# Shaping a minibinder against a Lichtheimia esterase

A phenylalanine sits on a loop just past one of the target's strands, where the starting binder, a 91-residue miniprotein, meets it with strand and helix side chains. The target is an SGNH hydrolase-type esterase domain-containing protein from Lichtheimia, possibly just one domain of it.

Target: MAAQLQLIIIAFGANDAALPNAQQHLPIERYKENLNTMISMIRSPDSPYYNPQLRIMLVTPPPVNESQWKQRCEDKGDPMNRTAENAKRFAHAVRTLGEERDVVVADFWTRLMERGGNNLSEFSTDGLHLNANGNQVMYELLVETIGVYFPEIHPDNLEMDIPNFRDLPRQDFESKLQFPLLKK

Starting binder: MDEALEEFIELLEGYPDFIINIVRRGPGDEEPPEIDPDDLVDPDDPDDPVIFVGAFPFNDNAWVLFIGLKPNTDELAALELVRKALEVANS

A model of the two together, with the target as the first chain:
């Protein structure tokens, strides 16, 4: 068997950072505890998923544009249920956890705040969900973070573990497998 | 890289919470890793998290496995998805 997991990137918390009046809300201490459990699944020798060679990256959840989100809530008949300050608190919790557990953090919150400043609407459709510009920033951050902390698996550097094979007919990599029940 | 970027941009629009696995290719592995959807999702459970699973090239030597999470995924389901993502990559 030659295929093996090199890196897991966990980007959770965008939905959890809602205020308590929202269904998605998760108290910040439980959010940190859940992420800590996920790290321990990989790093604790007592875990059936113990893999000390696996690289781990956490991603901070995005900032919220309150003006856009307020409009979205009004359009749906919902009370306002997110703040920029709470999104900031959740991003900080991820950074702190990364320091505590010695886990790499891709700080998307900060990156997007730096790019957007007071004009986050360039990067979001509704104040939380990213548009193509925001997704571009995420992609750039993830590849850059790999290059800084895991350069051996950066797409420019990653080599096969197994001896070369002869030239083979090129496979069509434009097709991909998708699970039918997950595509709508 | 440009193809992977385009796939990534499109997938993220629907899934602000996600898991990504980078999986090294073996010699002769010309297809992405197979994932049995029944291992990840119960389509008959209305409370099951709806996820998207896709696989595409990272480079000539590795695949990206992308798993997008439903916005209302509860905390236990999120932990279970991480567990399943680790099992799929080890199979």
């Amino acid at each position: 068997m030659a295929a093996q997991l090199q890196l897991i990137i966990i980007a959770f918390g965008a939905n959890d950072a809602a205020l308590p009046n929202a269904q998605q809300h998760l108290p910040i201490e439980r959010y940190k505890e859940n992420l800590n459990t996920m790290i321990s699944m990989i790093r604790s020798p007592d875990s059936p998923y113990y893999n000390p060679q696996l690289r781990i990256m956490l991603v901070t959840p995005p900032p919220v544009n309150e003006s856009q989100w307020k409009q979205r809530c009004e359009d749906k008949g919902d009370p306002m249920n997110r703040t920029a300050e709470n999104a900031k608190r959740f991003a900080h919790a991820v950074r702190t956890l990364g320091e505590e557990r010695d886990v790499v953090v891709a700080d998307f919150w900060t990156r997007l705040m730096e790019r957007g400043g007071n004009n986050l609407s360039e990067f979001s459709t509704d104040g939380l969900h990213l548009n193509a510009n925001g997704n571009q920033v995420m992609y750039e951050l993830l590849v850059e973070t790999i290059g800084v902390y895991f350069p051996e698996i950066h797409p420019d550097n990653l080599e096969m573990d197994i001896p070369n094979f002869r030239d083979l007919p090129r496979q069509d990599f434009e097709s991909k497998l998708q699970f039918p029940l997950l595509k709508k | 890289m440009d193809e992977a970027l385009e796939e990534f941009i499109e997938l993220l629009e629907g899934y602000p919470d996600f898991i990504i696995n980078i999986v090294r290719r073996g010699p002769g592995d010309e297809e992405p890793p197979e994932i049995d959807p029944d291992d990840l999702v119960d389509p008959d459970d209305p409370d099951d998290p709806v996820i998207f699973v896709g696989a595409f090239p990272f480079n000539d030597n590795a695949w990206v496995l992308f798993i997008g999470l439903k916005p209302n995924t509860d905390e236990l389901a999120a932990l279970e998805l991480v567990r399943k993502a680790l099992e799929v990559a080890n199979s």

The binder's first strand pairs with the target's strand from Q4 to A11, flanked by binder helices. All structures and binding outcomes here are computed estimates, and none has been measured. Each variant is made from, and compared with, the best design so far, the incumbent.

## 1. I35F and A55D

True or false: I35F with A55D weakens predicted binding. True, by a large margin. Binder loop residue I35 has no steady target contact, and A55, on the second strand, only grazes target L177. The variant cannot be placed reliably, so contacts offer no explanation, though a charge in the strand may disturb the fold.

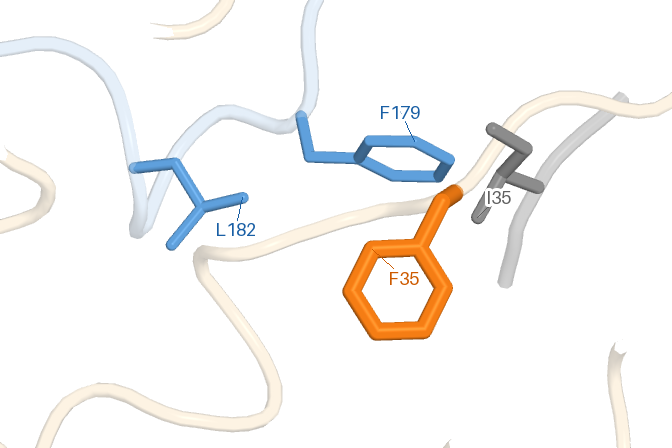
I35F near target F179 and L182, with the variant laid onto the earlier pose (old side chain gray, new orange, target blue). In every panel, a dashed line is a polar contact in that particular model; only those that persist from model to model count as bonds in the text.

## 2. M1S

Does M1S weaken or strengthen the predicted grip? Neither, it is essentially unchanged. The binder's opening methionine rests against target Y139 and P155, while serine finds no lasting partner. That terminal contact seems dispensable.

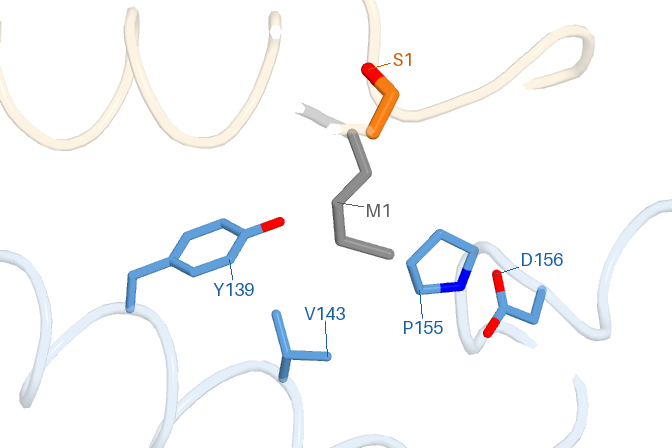
M1S with target Y139, V143, P155 and D156.

## 3. F58V

Is F58V deleterious to predicted binding? Probably, yes. Both side chains on the binder's second strand touch target P155, but neighbouring binder N59 loses its packing there. Valine may be too small to support this patch.

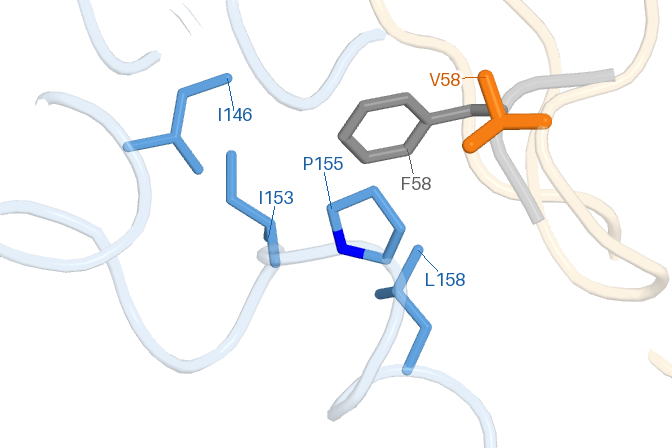
F58V with target I146, I153, P155 and L158.

## 4. E13V

True or false: E13V makes the binder weaker in the model. False; predicted binding barely shifts. Glutamate on this binder loop only brushes target L130 to A132 and N135, and valine brushes just N135, so little appears to be at stake.

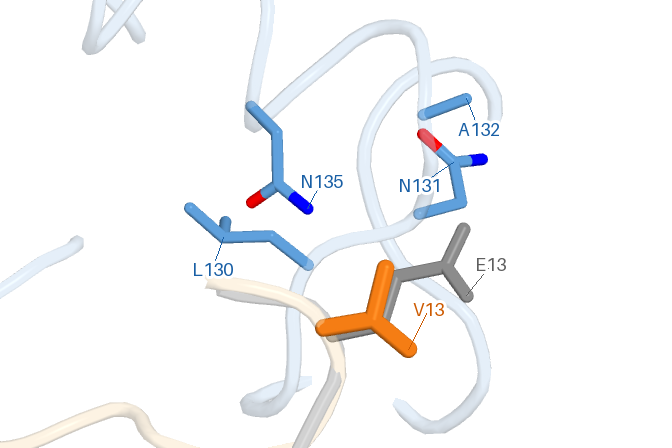
E13V with target L130, N131, A132 and N135.

## 5. R24M, E30S and V41H

Do R24M, E30S and V41H loosen or tighten the modelled grip? Neither, it stays about level. On the binder's first strand, M24 gives up arginine's salt bridge to target D161 but keeps the backbone pairing with target Q4. Binder loop positions 30 and 41 have little or no target contact either way.

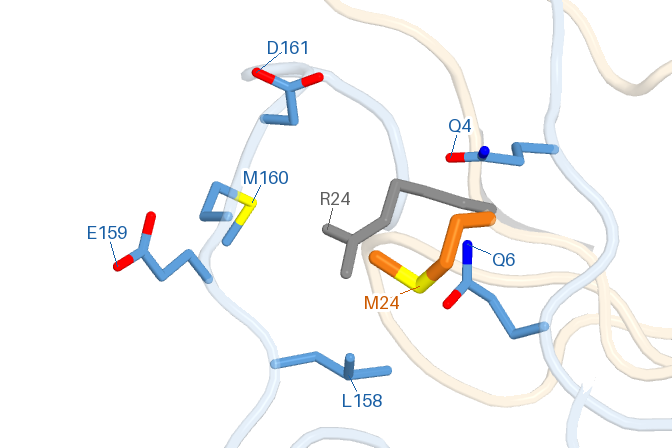
R24M with target Q4, Q6 and L158 to D161.

## 6. P71V and E75F

Are P71V and E75F deleterious in the prediction? No, together they are neutral. On the binder's second helix, E75 forms a salt bridge with target R30 and a hydrogen bond with N34; phenylalanine instead lies against target N34 and T37, perhaps an even trade. Binder loop position 71 stays peripheral.

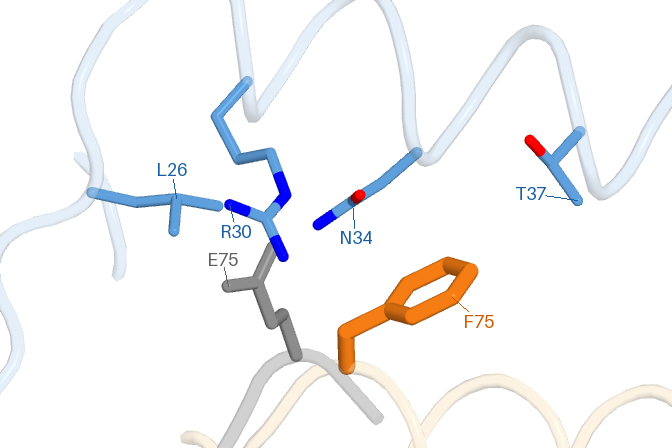
E75F with target L26, R30, N34 and T37.

## 7. P71E, E75K and N90L

True or false: P71E, E75K and N90L weaken predicted binding. False, it becomes far stronger, and this variant is the new incumbent. The binder resettles, and position 75 leaves target R30 to lie along target F12 and form a salt bridge with D16. Lysine suits this pairing, with a greasy stem for the ring and a positive tip for the acid. Binder E71 and L90 make no steady contact here, but the credit belongs to the set, since no mutation is tested alone.

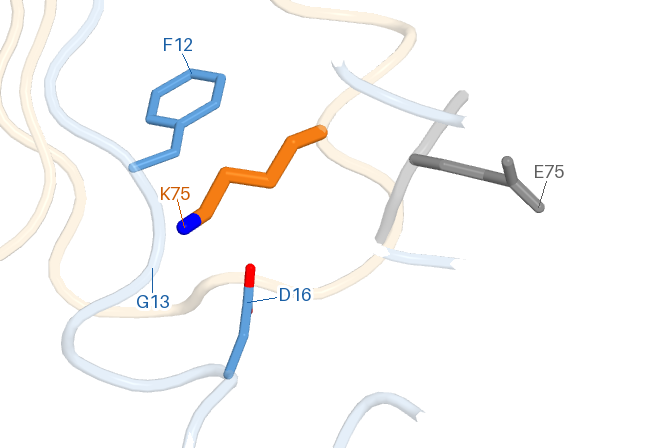
E75K with target F12, G13 and D16, the old binder laid onto the new pose.

## 8. L69M

Does L69M weaken or strengthen the computed grip? Neither, to any clear degree. Leucine and methionine on the binder's third strand both meet target F12, which seems to accept either hydrophobic shape.

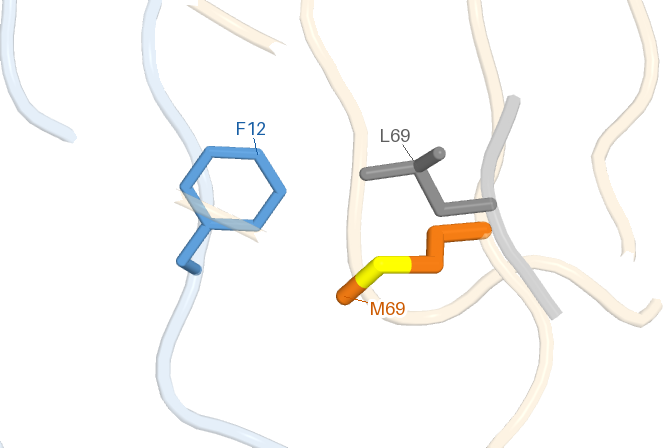
L69M with target F12.

## 9. K75R and A78Q

Is K75R with A78Q deleterious to modelled binding? Yes. Binder R75 loses lysine's contacts with target F12 and D16 and sits near the like charge of target R30. On the same helix, Q78 keeps alanine's contact with F12 and adds a hydrogen bond to D16, apparently too little compensation. Conserving a charge need not conserve its partner.

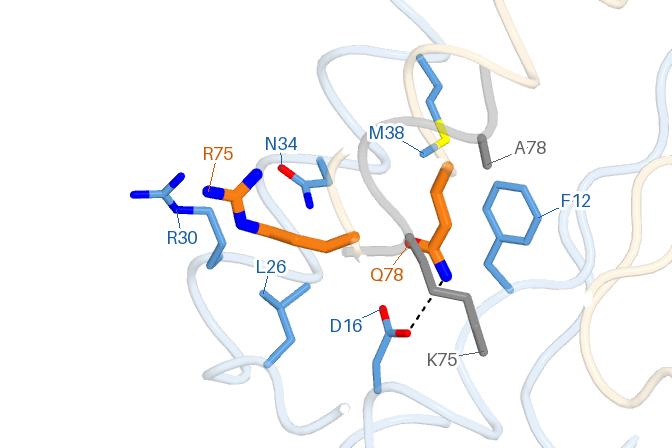
K75R and A78Q with target F12, D16, R30 and nearby residues, the old binder laid onto the new pose.

## 10. E7I, V82W and L86W

True or false: E7I, V82W and L86W weaken predicted binding. True, and greatly. On the binder's second helix, W82 presses on target I8, which valine only skims, and W86 replaces leucine against target L5. Binder I7, on the first helix, newly reaches target F173. Yet binder L79 loses target I42 and Y49, suggesting that the tryptophans wedge the helix away.

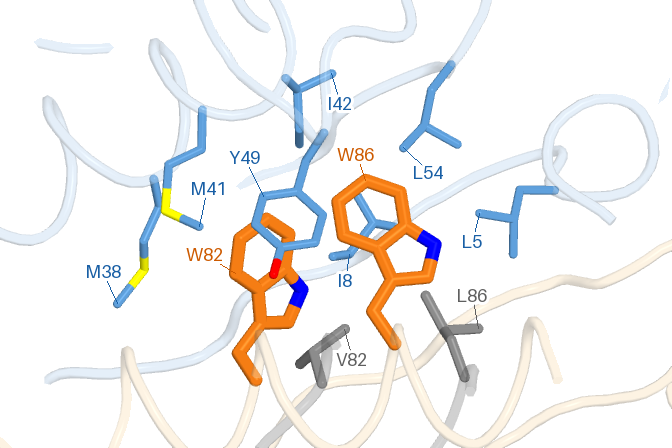
V82W and L86W with target L5, I8, I42, Y49 and nearby residues, the old binder laid onto the new pose.

## 11. A4D and D17E

Do A4D and D17E loosen or tighten the predicted grip? Neither, it hardly moves. On the binder's first strand, E17 preserves aspartate's hydrogen bonds to target G13, A14 and N15, and adds one to N15's backbone. Either acid sits near the like charge of target D16. Binder position 4 remains without a steady partner.

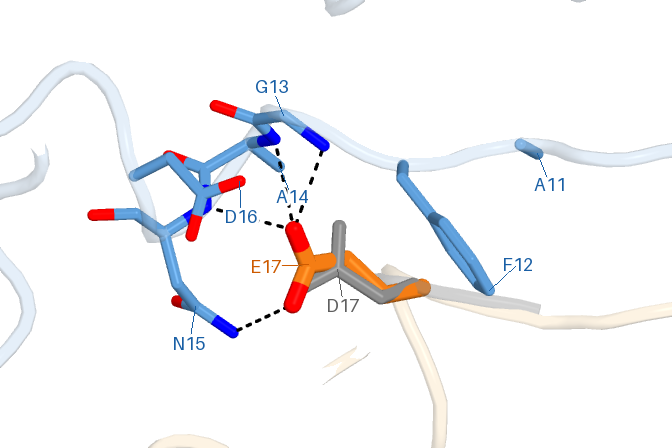
D17E with target A11 to D16.

## 12. N59Y

Is N59Y deleterious to computed binding? Yes, severely. Tyrosine on the binder's second strand touches target P155, as asparagine does, but the binder shifts, bringing its D60 near the like charge of target E159 and pulling its I9 off target A132. The ring may be too bulky here.

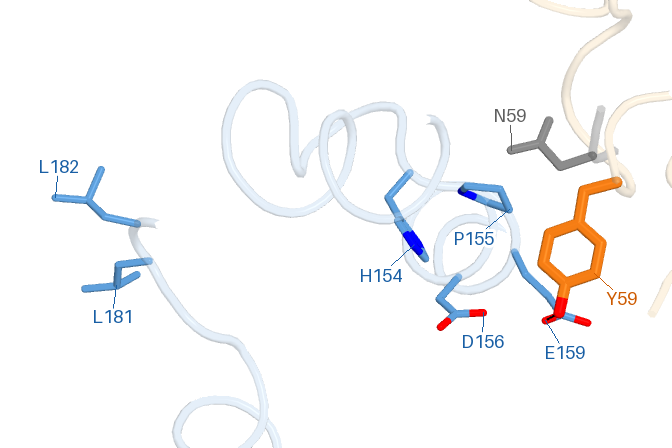
N59Y with target H154 to D156, E159, L181 and L182.

## 13. R24E

True or false: R24E makes the binder weaker in the model. True, predicted binding falls. Position 24 keeps its contacts with target Q4 and Q6, so these do not explain the loss, though binder K75 slips off target F12. Since the variant with methionine here is neutral, the trouble may be a negative charge near target E159 and D161.

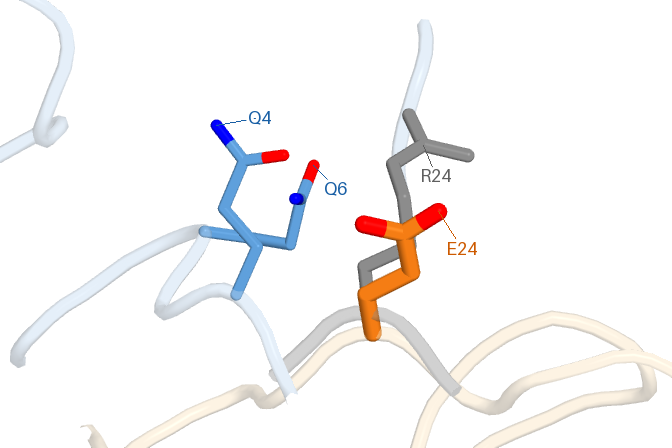
R24E with target Q4 and Q6.

## 14. L5M, V23I and E87R

Do L5M, V23I and E87R weaken or strengthen the modelled grip? Neither, it is much the same. On the binder's helices, M5 reaches target Y139, and R87 meets target Y49 and hydrogen-bonds to P48's backbone. Binder strand residue I23 settles against target L5. The original residues touch the target lightly at most, so added contacts alone do not ensure a predicted gain.

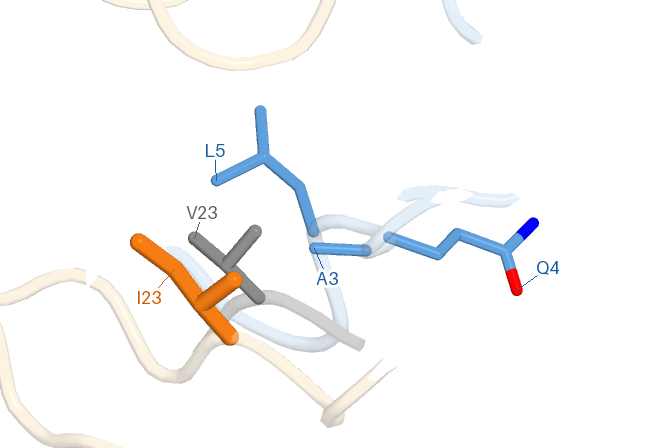
V23I with target A3, Q4 and L5.

## 15. P16V and E80I

Are P16V and E80I deleterious to predicted binding? No, they are advantageous, and the variant becomes the incumbent. Binder loop residue V16 extends proline's contact with target H129 to A14 and L128. On the second helix, I80 trades glutamate's hydrogen bond to target Y49 for nonpolar contact with M41, while still touching Y49. Either or both may help by covering hydrophobic surface.

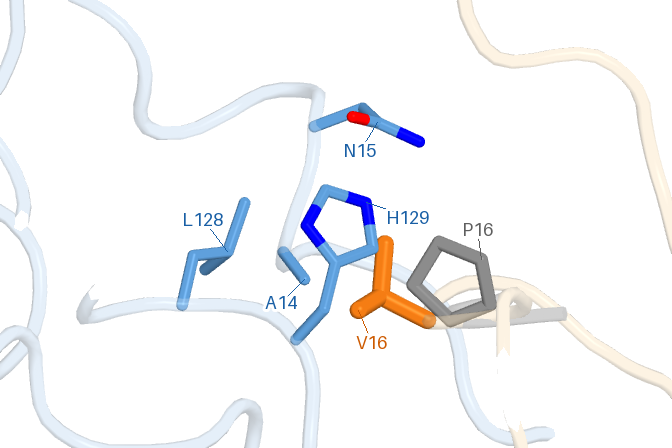
P16V with target A14, N15, L128 and H129.

## 16. L79F

True or false: L79F weakens predicted binding. False, it becomes stronger, and the mutation is carried forward. Leucine on the binder's second helix touches target M38 and M41; phenylalanine keeps these and also reaches target I8, I10 and I42. This lone mutation appears to fill a hydrophobic pocket between the target's strand and helix.

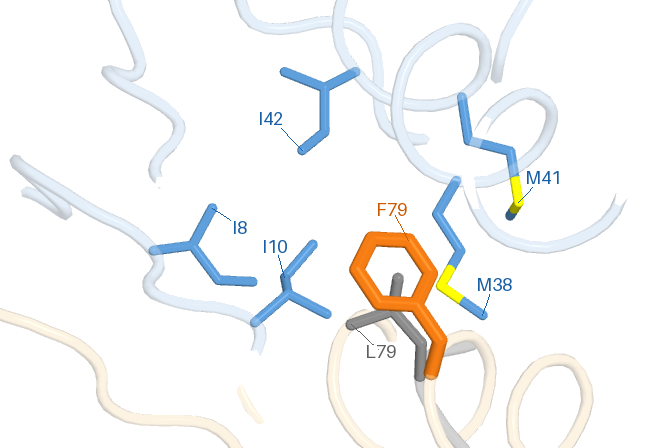
L79F with target I8, I10, M38, M41 and I42.

## 17. F79I and R83K

Do F79I and R83K loosen or tighten the computed grip? They loosen it sharply. Binder I79 retains only target M38 from the pocket. One helical turn along, K83 still touches target Y49 but lacks arginine's hydrogen bond to its backbone. The emptied pocket is a likely cause, though the mutations are not separated.

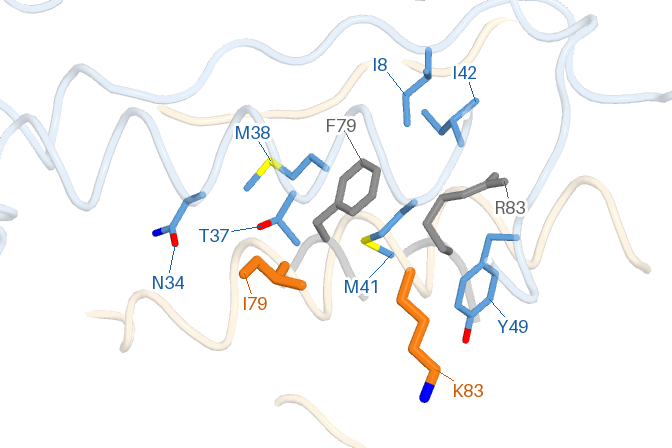
F79I and R83K with target I8, M38, M41, I42, Y49 and nearby residues.

## What this target wants

The best design is the variant from trial 16, carrying P16V, P71E, E75K, L79F, E80I and N90L. It has a confidently modelled interface and is predicted to bind far better than the start.

Final binder: MDEALEEFIELLEGYVDFIINIVRRGPGDEEPPEIDPDDLVDPDDPDDPVIFVGAFPFNDNAWVLFIGLKENTDKLAAFILVRKALEVALS

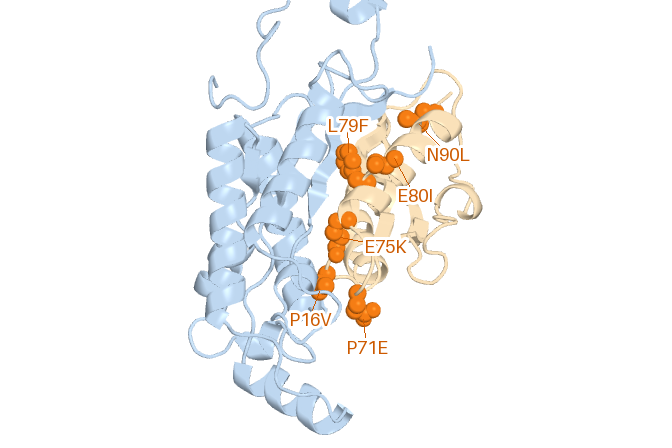
The final complex, target pale blue and binder pale orange, with side chains that differ from the start as orange spheres.

The predictions favor a binder strand, F18 to R24, paired with the target's strand, while binder L5, F8, I9 and L12 cover the target helix from A132 to L142. They favor phenylalanine at binder 79 for the pocket lined by target I8, I10, M38, M41 and I42. Lysine at 75 spans target F12 and D16, and valine at 16 and isoleucine at 80 add nonpolar contact, although these are tested only in combinations. Worth keeping in the binder are a hydrophobic residue at 69, an acid at 17, R83 beside target Y49 and probably F58 against target P155.

The predictions disfavor glutamate at binder 24 and tyrosine at 59. They also disfavor the combinations I35F with A55D, K75R with A78Q, F79I with R83K, and E7I with tryptophans at 82 and 86.